User: The target is a CUB domain of human cubilin: CGESLSGINGSFSYRSPDVGYVHDVNCFWVIKTEMGKVLRITFTFFRLESMDNCPHEFLQVYDGDSSSAFQLGRFCGSSLPHELLSSDNALYFHLYSEHLRNGRGFTVRWETQ
The starting minibinder is: DESLKKKMDRYFEQLLRMAKGDPEAYSKIQRAYKRMRENMSDEEKAEWLIEFAEEFKDNPEIYEFLRNMALYLLRRR

Computed backbone of the complex, before any changes:
């Protein structure tokens, strides 16, 4: 699960299955834009398990093209994460869940600056 | 390193965005940004950031972001 995405503007989504749950989810996305430009992302939908420090289910966003890059944030719960900016032309996303229930997911919209 | 300086500037800009609705936090971050552009070593910056993060224990997002910045500086050694 997950994919490599590119372009000046775009959107991607993840949605859990309609029924039941899935164990040990690890999904990865990377967004790349033009060299020398930066990405600005916003969330239009976000629902993950709400728990302090997001220990069991989270979306982590990194400022680069891998999990070795600077971690911009770890997000869970049902409030939309704040707008994020990259320092260069890539962002990396890691969805982790020990038990991903139905009705979970997020939608990311990106644009180039 | 010019790349590191550029990244730190971007991360402070992100912190300011996160603090938009809190004038006290915003002002503190602006002062920190100005201080971090002065002559400090990466180790001094990281230590300062760890101490500074404790001022934001009631804002977990800013708290964690500041600690991530300190760790990032130390990992580049």
């Amino acid at each position: 699960c997950g994919e490599s995405l590119s372009g000046i503007n775009g959107s991607f989504s993840y949605r859990s299955p309609d029924v039941g749950y899935v164990h040990d989810v690890n999904c990865f996305w990377v967004i790349k834009t033009e060299m020398g430009k930066v990405l600005r992302i916003t969330f239009t939908f976000f629902r993950l398990e709400s728990m302090d420090n997001c220990p069991h289910e989270f979306l982590q966003v990194y400022d680069g093209d891998s999990s070795s890059a600077f971690q911009l944030g770890r997000f869970c719960g049902s409030s939309l994460p704040h707008e994020l900016l990259s320092s260069d032309n890539a962002l990396y996303f890691h969805l982790y869940s020990e038990h991903l229930r139905n009705g979970r997911g997020f939608t990311v919209r990106w644009e180039t600056q | 390193d010019e790349s590191l300086k550029k990244k730190m500037d971007r991360y402070f800009e992100q912190l300011l965005r996160m603090a938009k609705g809190d004038p006290e936090a915003y002002s503190k971050i602006q002062r920190a940004y100005k201080r971090m552009r002065e002559n400090m070593s990466d180790e001094e910056k990281a230590e300062w950031l760890i101490e500074f993060a404790e001022e934001f224990k009631d804002n977990p997002e800013i708290y964690e972001f500041l600690r991530n910045m300190a760790l990032y500086l130390l990992r580049r050694r």

Model: Every structure and outcome here comes from computational prediction, not from measurement.

User: Is the binder mutant with glycine in place of Met18 and histidine in place of Tyr72 predicted to be neutral for binding?

Model: No, it's detrimental, so the starting design remains the reference. Met18, in the binder's first helix, rests against target His82, and Tyr72, in the fourth, against target Phe70. The mutant cannot be placed reliably, and either smaller side chain could be responsible.

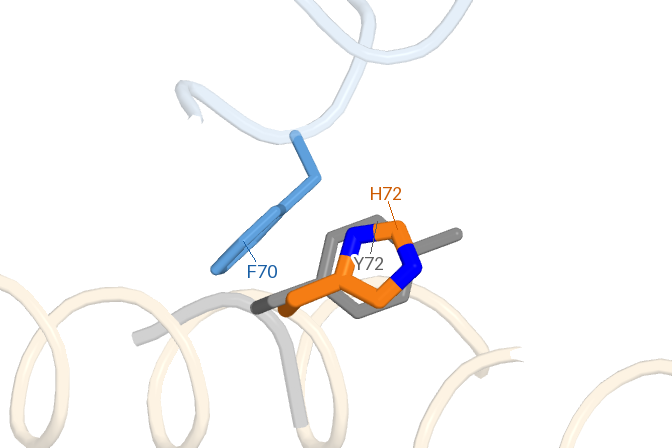
Histidine in place of binder Tyr72 near target Phe70, with old side chains gray, new ones orange and target residues blue. These views use one predicted model apiece and draw its polar contacts as dashes; some don't hold up in repeat predictions, and the text doesn't count them.

User: What is the expected outcome of isoleucine in place of Arg17?

Model: Probably much improved binding, and this becomes the reference. In the first helix, Arg17 forms a salt bridge with target Glu83 and touches target Leu85. Isoleucine gives up the bridge but nestles against both, suggesting that compact, nonpolar packing is worth more here. In the fourth helix, binder Glu61 gains a hydrogen bond to target His82, while Asn68 loses one to the backbone of target Gln71.

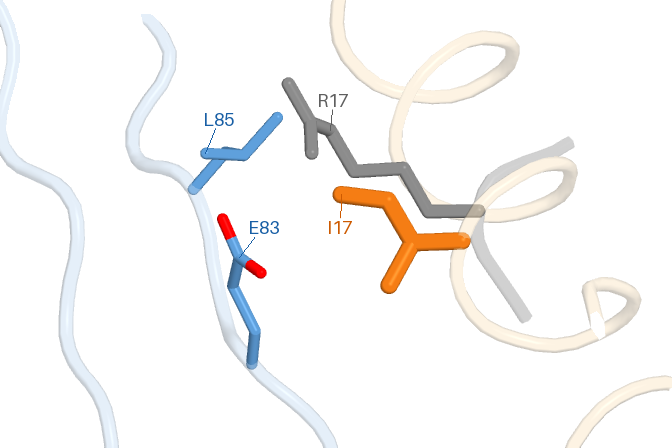
Isoleucine in place of Arg17, beside target Glu83 and Leu85.

User: Is predicted binding lost with histidine in place of Glu64 and tyrosine in place of Phe65?

Model: Yes, it declines sharply, leaving no dependable pose. In the fourth helix, Glu64 makes no lasting contact, whereas Phe65 lies against target Phe70 and Leu72. An added hydroxyl may suit that greasy patch poorly, though the histidine could also contribute.

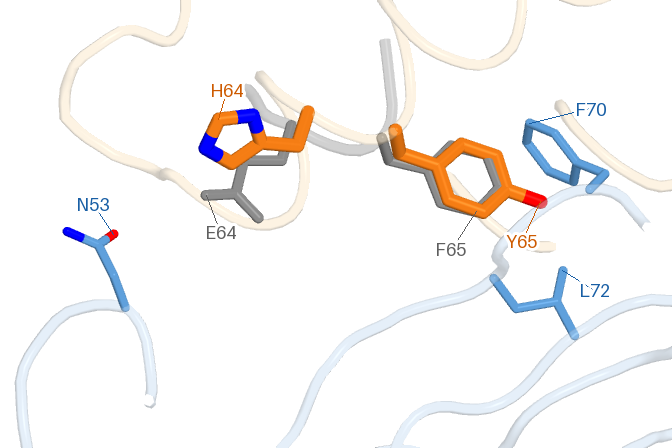
Tyrosine in place of Phe65 and histidine in place of Glu64, with target Asn53, Phe70 and Leu72.

User: True or false: arginine in place of Glu13, with leucine in place of Ile17, strengthens predicted binding.

Model: False; it gets weaker. Glu13, in the first helix, only grazes target Leu85, and arginine finds no steady partner. Leucine touches target Glu83 and Leu85 just as isoleucine does, so the contacts don't explain the drop.

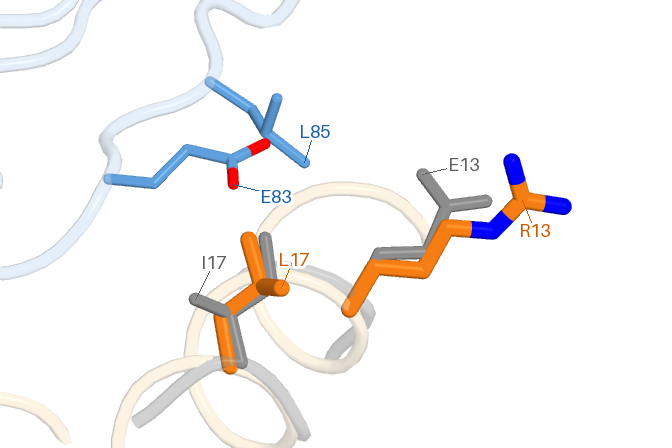
Leucine in place of Ile17 and arginine in place of Glu13, near target Glu83 and Leu85.

User: Is the binder expected to bind better or worse with glutamate in place of Lys7 and glycine in place of Met18?

Model: Much worse, apparently, with no reliable pose. In the reference's first helix, Lys7 pairs with target Asp63 and hydrogen-bonds to target Ser87. Glutamate might repel that aspartate, while glycine removes the side chain touching target His82 and may loosen the helix.

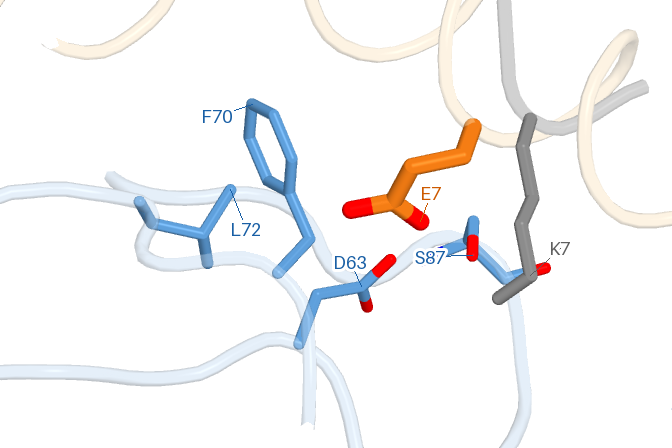
Glutamate in place of Lys7, overlaid on the reference pose, with target Asp63, Phe70, Leu72 and Ser87.

User: Does asparagine in place of Gln14 make a better predicted binder?

Model: Yes, it does, and it is the new reference. From the first helix, glutamine hydrogen-bonds to target His82 and the backbone of Glu83 and Leu85, and touches Leu84. Asparagine keeps only the Leu85 bond and rests against that residue. The shorter amide may let the helix settle more snugly, since binder Arg10 gains contacts with target Leu85, Ser86 and Gln113.

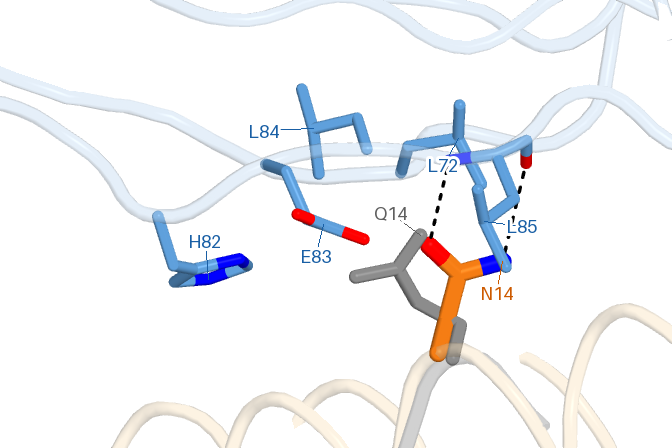
Asparagine in place of Gln14, with target Leu72, His82, Glu83, Leu84 and Leu85.

User: Is restoring arginine in place of Ile17 neutral in the predictions?

Model: No, it's highly detrimental. The salt bridge to target Glu83 returns, but isoleucine's packing against target His82 and Leu85 goes, as do binder Arg10's bonds to target Ser86 and Gln113. Again, nonpolar fit seems to outweigh an ion pair here.

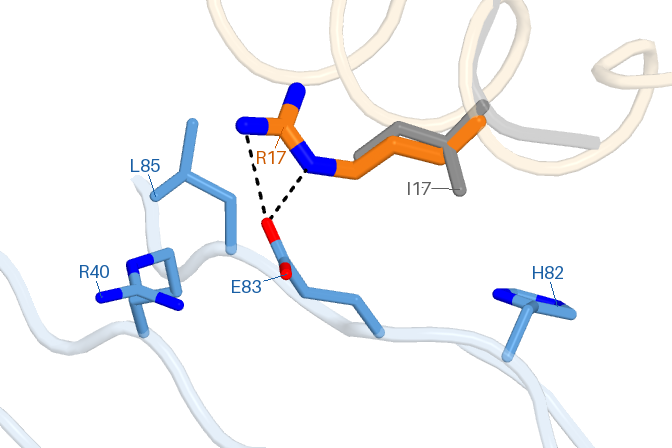
Arginine in place of Ile17, with target Arg40, His82, Glu83 and Leu85.

User: What outcome is expected from valine in place of both Asn68 and Tyr72?

Model: Probably greatly diminished binding. Both original residues lean on target Phe70 from the fourth helix, and the mutant has no trustworthy pose. Valine is short and a poor helix former, so two of them may disturb this face.

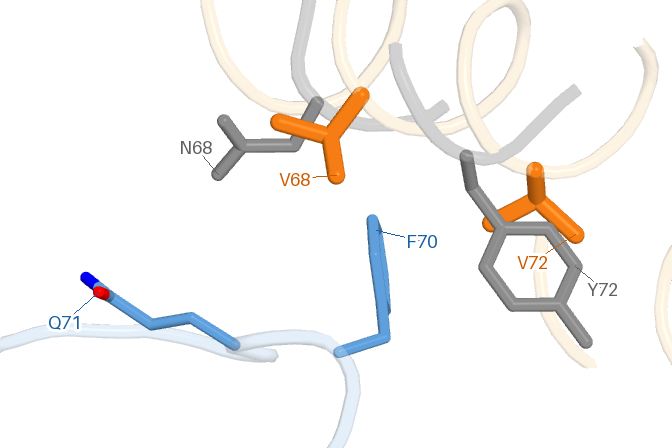
Valines in place of Asn68 and Tyr72, near target Phe70 and Gln71.

User: Is modelled binding lost with alanine in place of Arg10 and phenylalanine in place of Trp48?

Model: No, it's gained, and both changes enter the reference. Arg10 reaches from the first helix to target Val38, Leu39, Leu85, Ser86, Ser87 and Gln113; alanine touches only Ser87. Binder Lys6 gains a salt bridge to target Asp88, while Ile17 leaves target His82. Position 48, in the third helix, has no steady target contact either way. Arginine's network appears dispensable, but neither change can be credited alone.

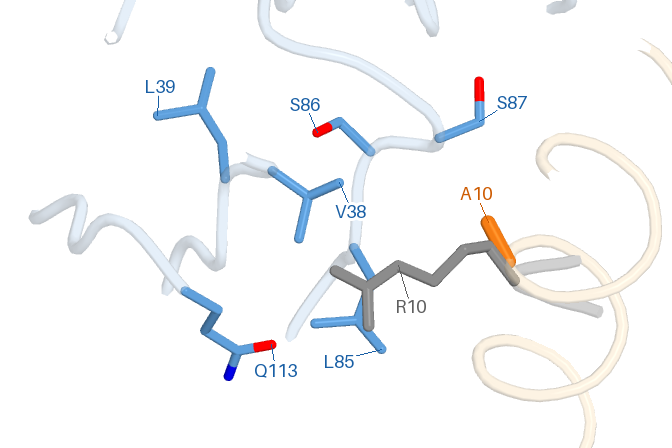
Alanine in place of Arg10, with target Val38, Leu39, Leu85, Ser86, Ser87 and Gln113.

User: True or false: tyrosine in place of Glu61, with alanine in place of Phe65, strengthens predicted binding.

Model: False; it gets far weaker, and the pose becomes uncertain. Tyrosine replaces the carboxylate bonded to target His82, and alanine removes the ring covering target Phe70 and Leu72. Either loss could unseat the fourth helix.

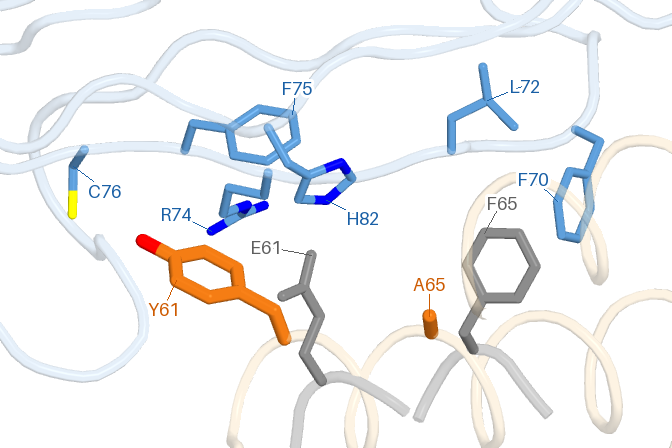
Tyrosine in place of Glu61 and alanine in place of Phe65, with target Phe70, Leu72, Arg74, Phe75, Cys76 and His82.

User: Would predicted binding be better or worse with histidine in place of Ala10 and valine in place of Phe65?

Model: Much worse, with no clear placement. Ala10 sits against target Ser87, where a rigid ring might fit awkwardly. Valine is nonpolar but may be too short to span target Phe70 and Leu72.

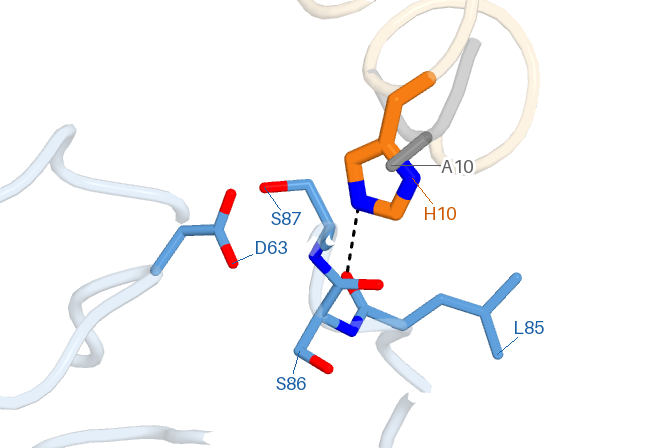
Histidine in place of Ala10, with target Asp63, Leu85, Ser86 and Ser87.

User: Do valine in place of Asn14 and methionine in place of Phe65 make a better predicted binder?

Model: No, a far worse one, without a dependable pose. Valine's side chain cannot supply asparagine's hydrogen bond to the backbone of target Leu85, and methionine offers no flat ring to target Phe70 and Leu72. Either could matter.

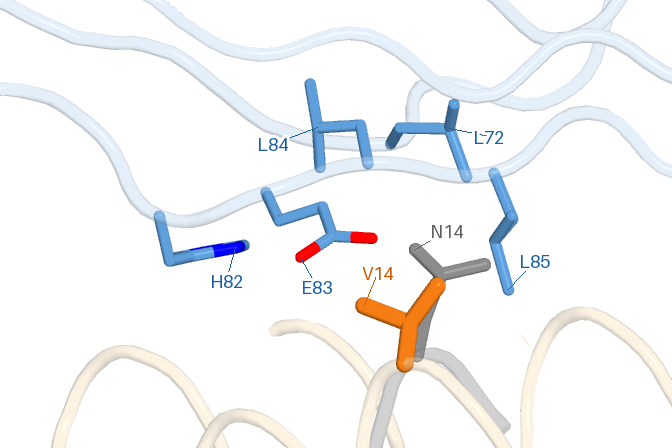
Valine in place of Asn14, with target Leu72, His82, Glu83, Leu84 and Leu85.

User: Is alanine in place of Tyr11, with threonine in place of Tyr72, predicted to be neutral?

Model: No, it's very detrimental. From the first helix, Tyr11 hydrogen-bonds to target Asp63 and lies against target Phe70 and Leu72; alanine does neither. Threonine only brushes target Phe70, and binder Lys7 loses its hold on target Asp63 and Ser87. Tyr11's dual role makes it the likelier cause, though it isn't changed alone.

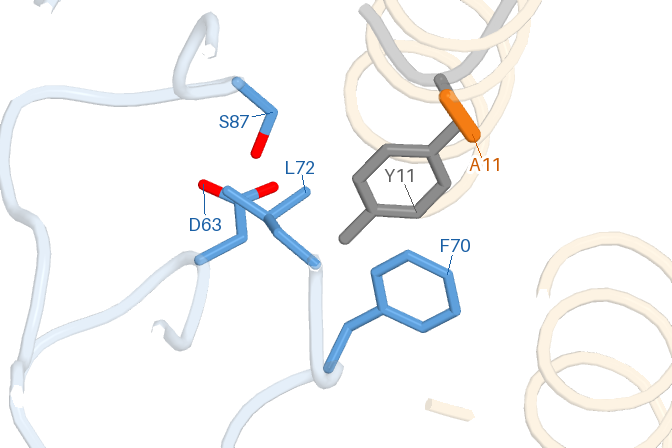
Alanine in place of Tyr11, with target Asp63, Phe70, Leu72 and Ser87.

User: What is the expected outcome of aspartate in place of Tyr11 and proline in place of Glu61?

Model: Probably much diminished binding. Aspartate gives up the ring's packing and puts a negative charge near target Asp63, inviting repulsion. Proline loses the bond to target His82 and may strain the fourth helix. Binder Lys7 picks up target Phe70 but loses its bond to target Ser87.

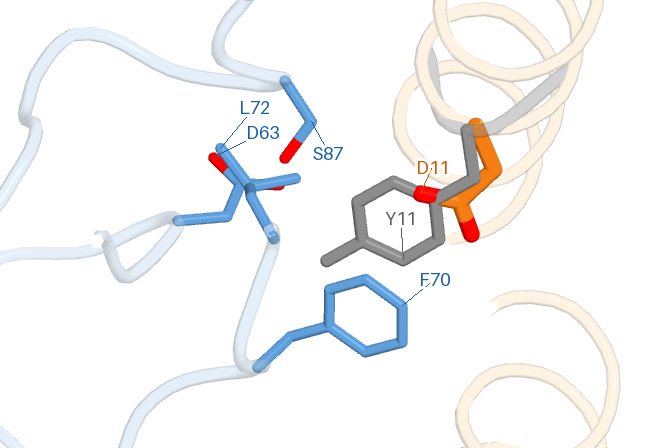
Aspartate in place of Tyr11, with target Asp63, Phe70, Leu72 and Ser87.

User: Is predicted binding lost with leucine in place of both Phe56 and Tyr72?

Model: No, it's gained, and this mutant becomes the reference. Position 56, in the third helix, makes no steady target contact before or after. The leucine at 72 only skims target Phe70, and binder Lys7 loses its salt bridge to target Asp63 and hydrogen bond to target Ser87. The contacts don't explain the gain, but those bonds and the Tyr72 ring appear optional.

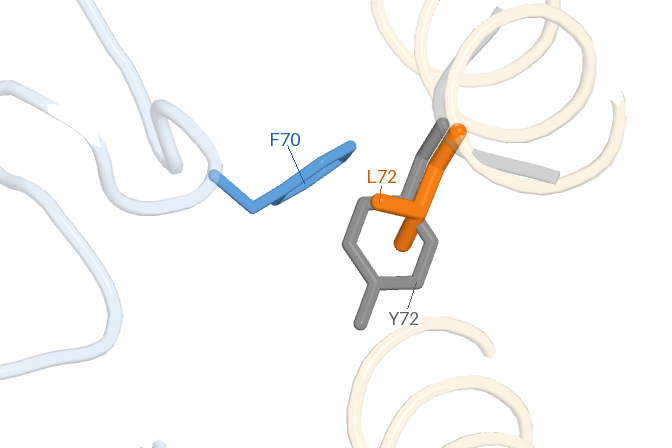
Leucine in place of Tyr72, near target Phe70.

User: True or false: glutamine in place of Glu13 strengthens predicted binding.

Model: False; it is essentially unchanged, so the reference keeps glutamate. Both side chains just graze target Leu85, suggesting that the negative charge matters little at this edge.

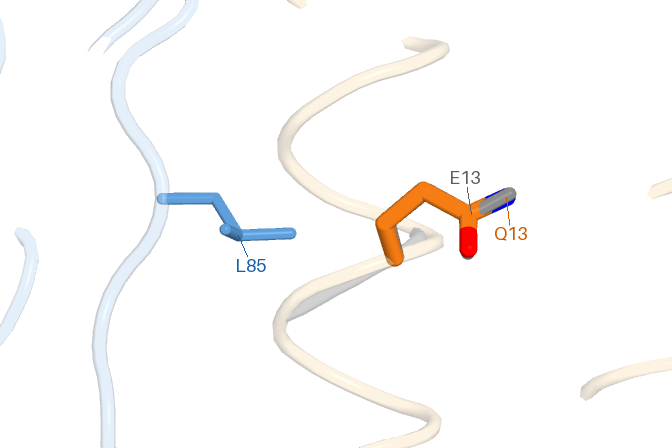
Glutamine in place of Glu13, near target Leu85.

User: Is the binder expected to bind better or worse with leucine in place of Met18 and methionine in place of Phe65?

Model: Far worse, apparently. Leucine still touches target His82, though binder Glu61 no longer packs against it. Methionine keeps target Phe70 but misses target Leu72. That points to a need for phenylalanine's breadth, without clearing the leucine.

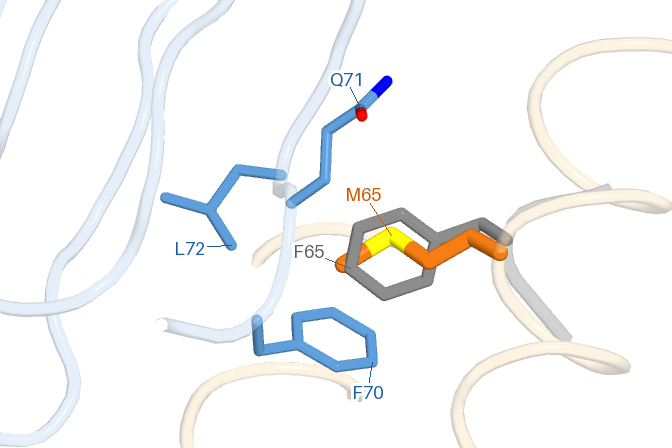
Methionine in place of Phe65, with target Phe70, Gln71 and Leu72.

User: Do tyrosine in place of Lys6 and glutamate in place of Asn14 make a better predicted binder?

Model: No, a much worse one, with no reliable pose. Tyrosine cannot keep the first helix's salt bridge to target Asp88. Glutamate is longer than asparagine and lacks its hydrogen-bond donor, which may spoil the fit against the backbone of target Leu85.

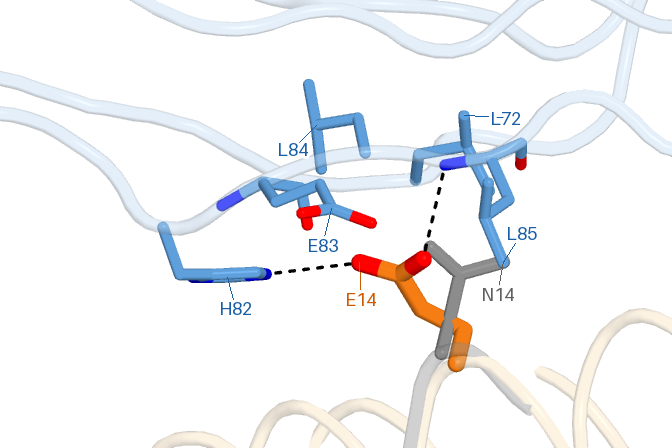
Glutamate in place of Asn14, with target Leu72, His82, Glu83, Leu84 and Leu85.

User: Is leucine in place of Met18, with arginine in place of Phe65, neutral for predicted binding?

Model: No, it's strongly detrimental, and the mutant cannot be placed with confidence. Leucine can reach target His82, as seen earlier, but arginine would bring a charge onto nonpolar target Phe70 and Leu72. That mismatch is a plausible, if unisolated, cause.

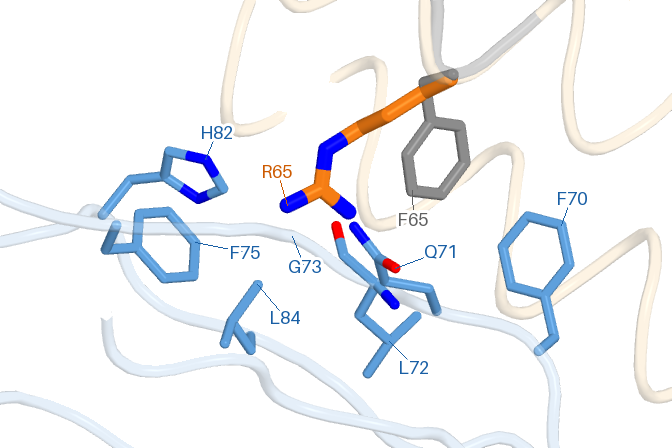
Arginine in place of Phe65, overlaid on the reference pose, with target Phe70, Gln71, Leu72, Gly73, Phe75, His82 and Leu84.

User: Which design is best overall?

Model: The current reference, carrying Ala10, Asn14, Ile17, Phe48, Leu56 and Leu72, has a confidently modelled interface and is predicted to bind far better than the start: DESLKKKMDAYFENLLIMAKGDPEAYSKIQRAYKRMRENMSDEEKAEFLIEFAEELKDNPEIYEFLRNMALLLLRRR

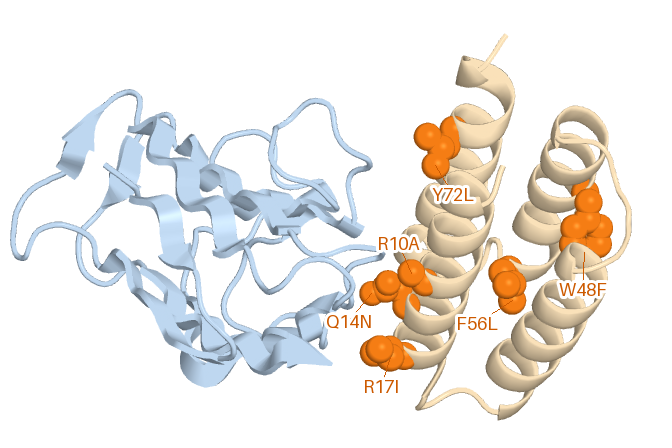
The final complex, with the target pale blue, the binder pale orange and side chains that differ from the start as orange spheres.

User: What does this target want from a binder?

Model: The predictions favor aromatic cover for target Phe70 and Leu72 from binder Phe65 and Tyr11, with Asn68 and Met69 also against Phe70 and the tyrosine's hydroxyl bonded to target Asp63. Every mutant replacing either ring fares far worse, although each carries a second change.

Along the target loop from His82 to Asp88, they favor compact side chains in the first helix. Single changes support nonpolar isoleucine at 17, against target Glu83 and Leu85, and a short amide at 14, bonded to that leucine's backbone. With less direct evidence, they favor Met18 and Glu61 at target His82, a small Ala10 at target Ser87, and a positive Lys6 opposite target Asp88.

They disfavor arginine at 17 despite its salt bridge and, more tentatively, acidic residues at 7, 11 or 14, glycine at 18, and anything smaller or more polar than phenylalanine at 65.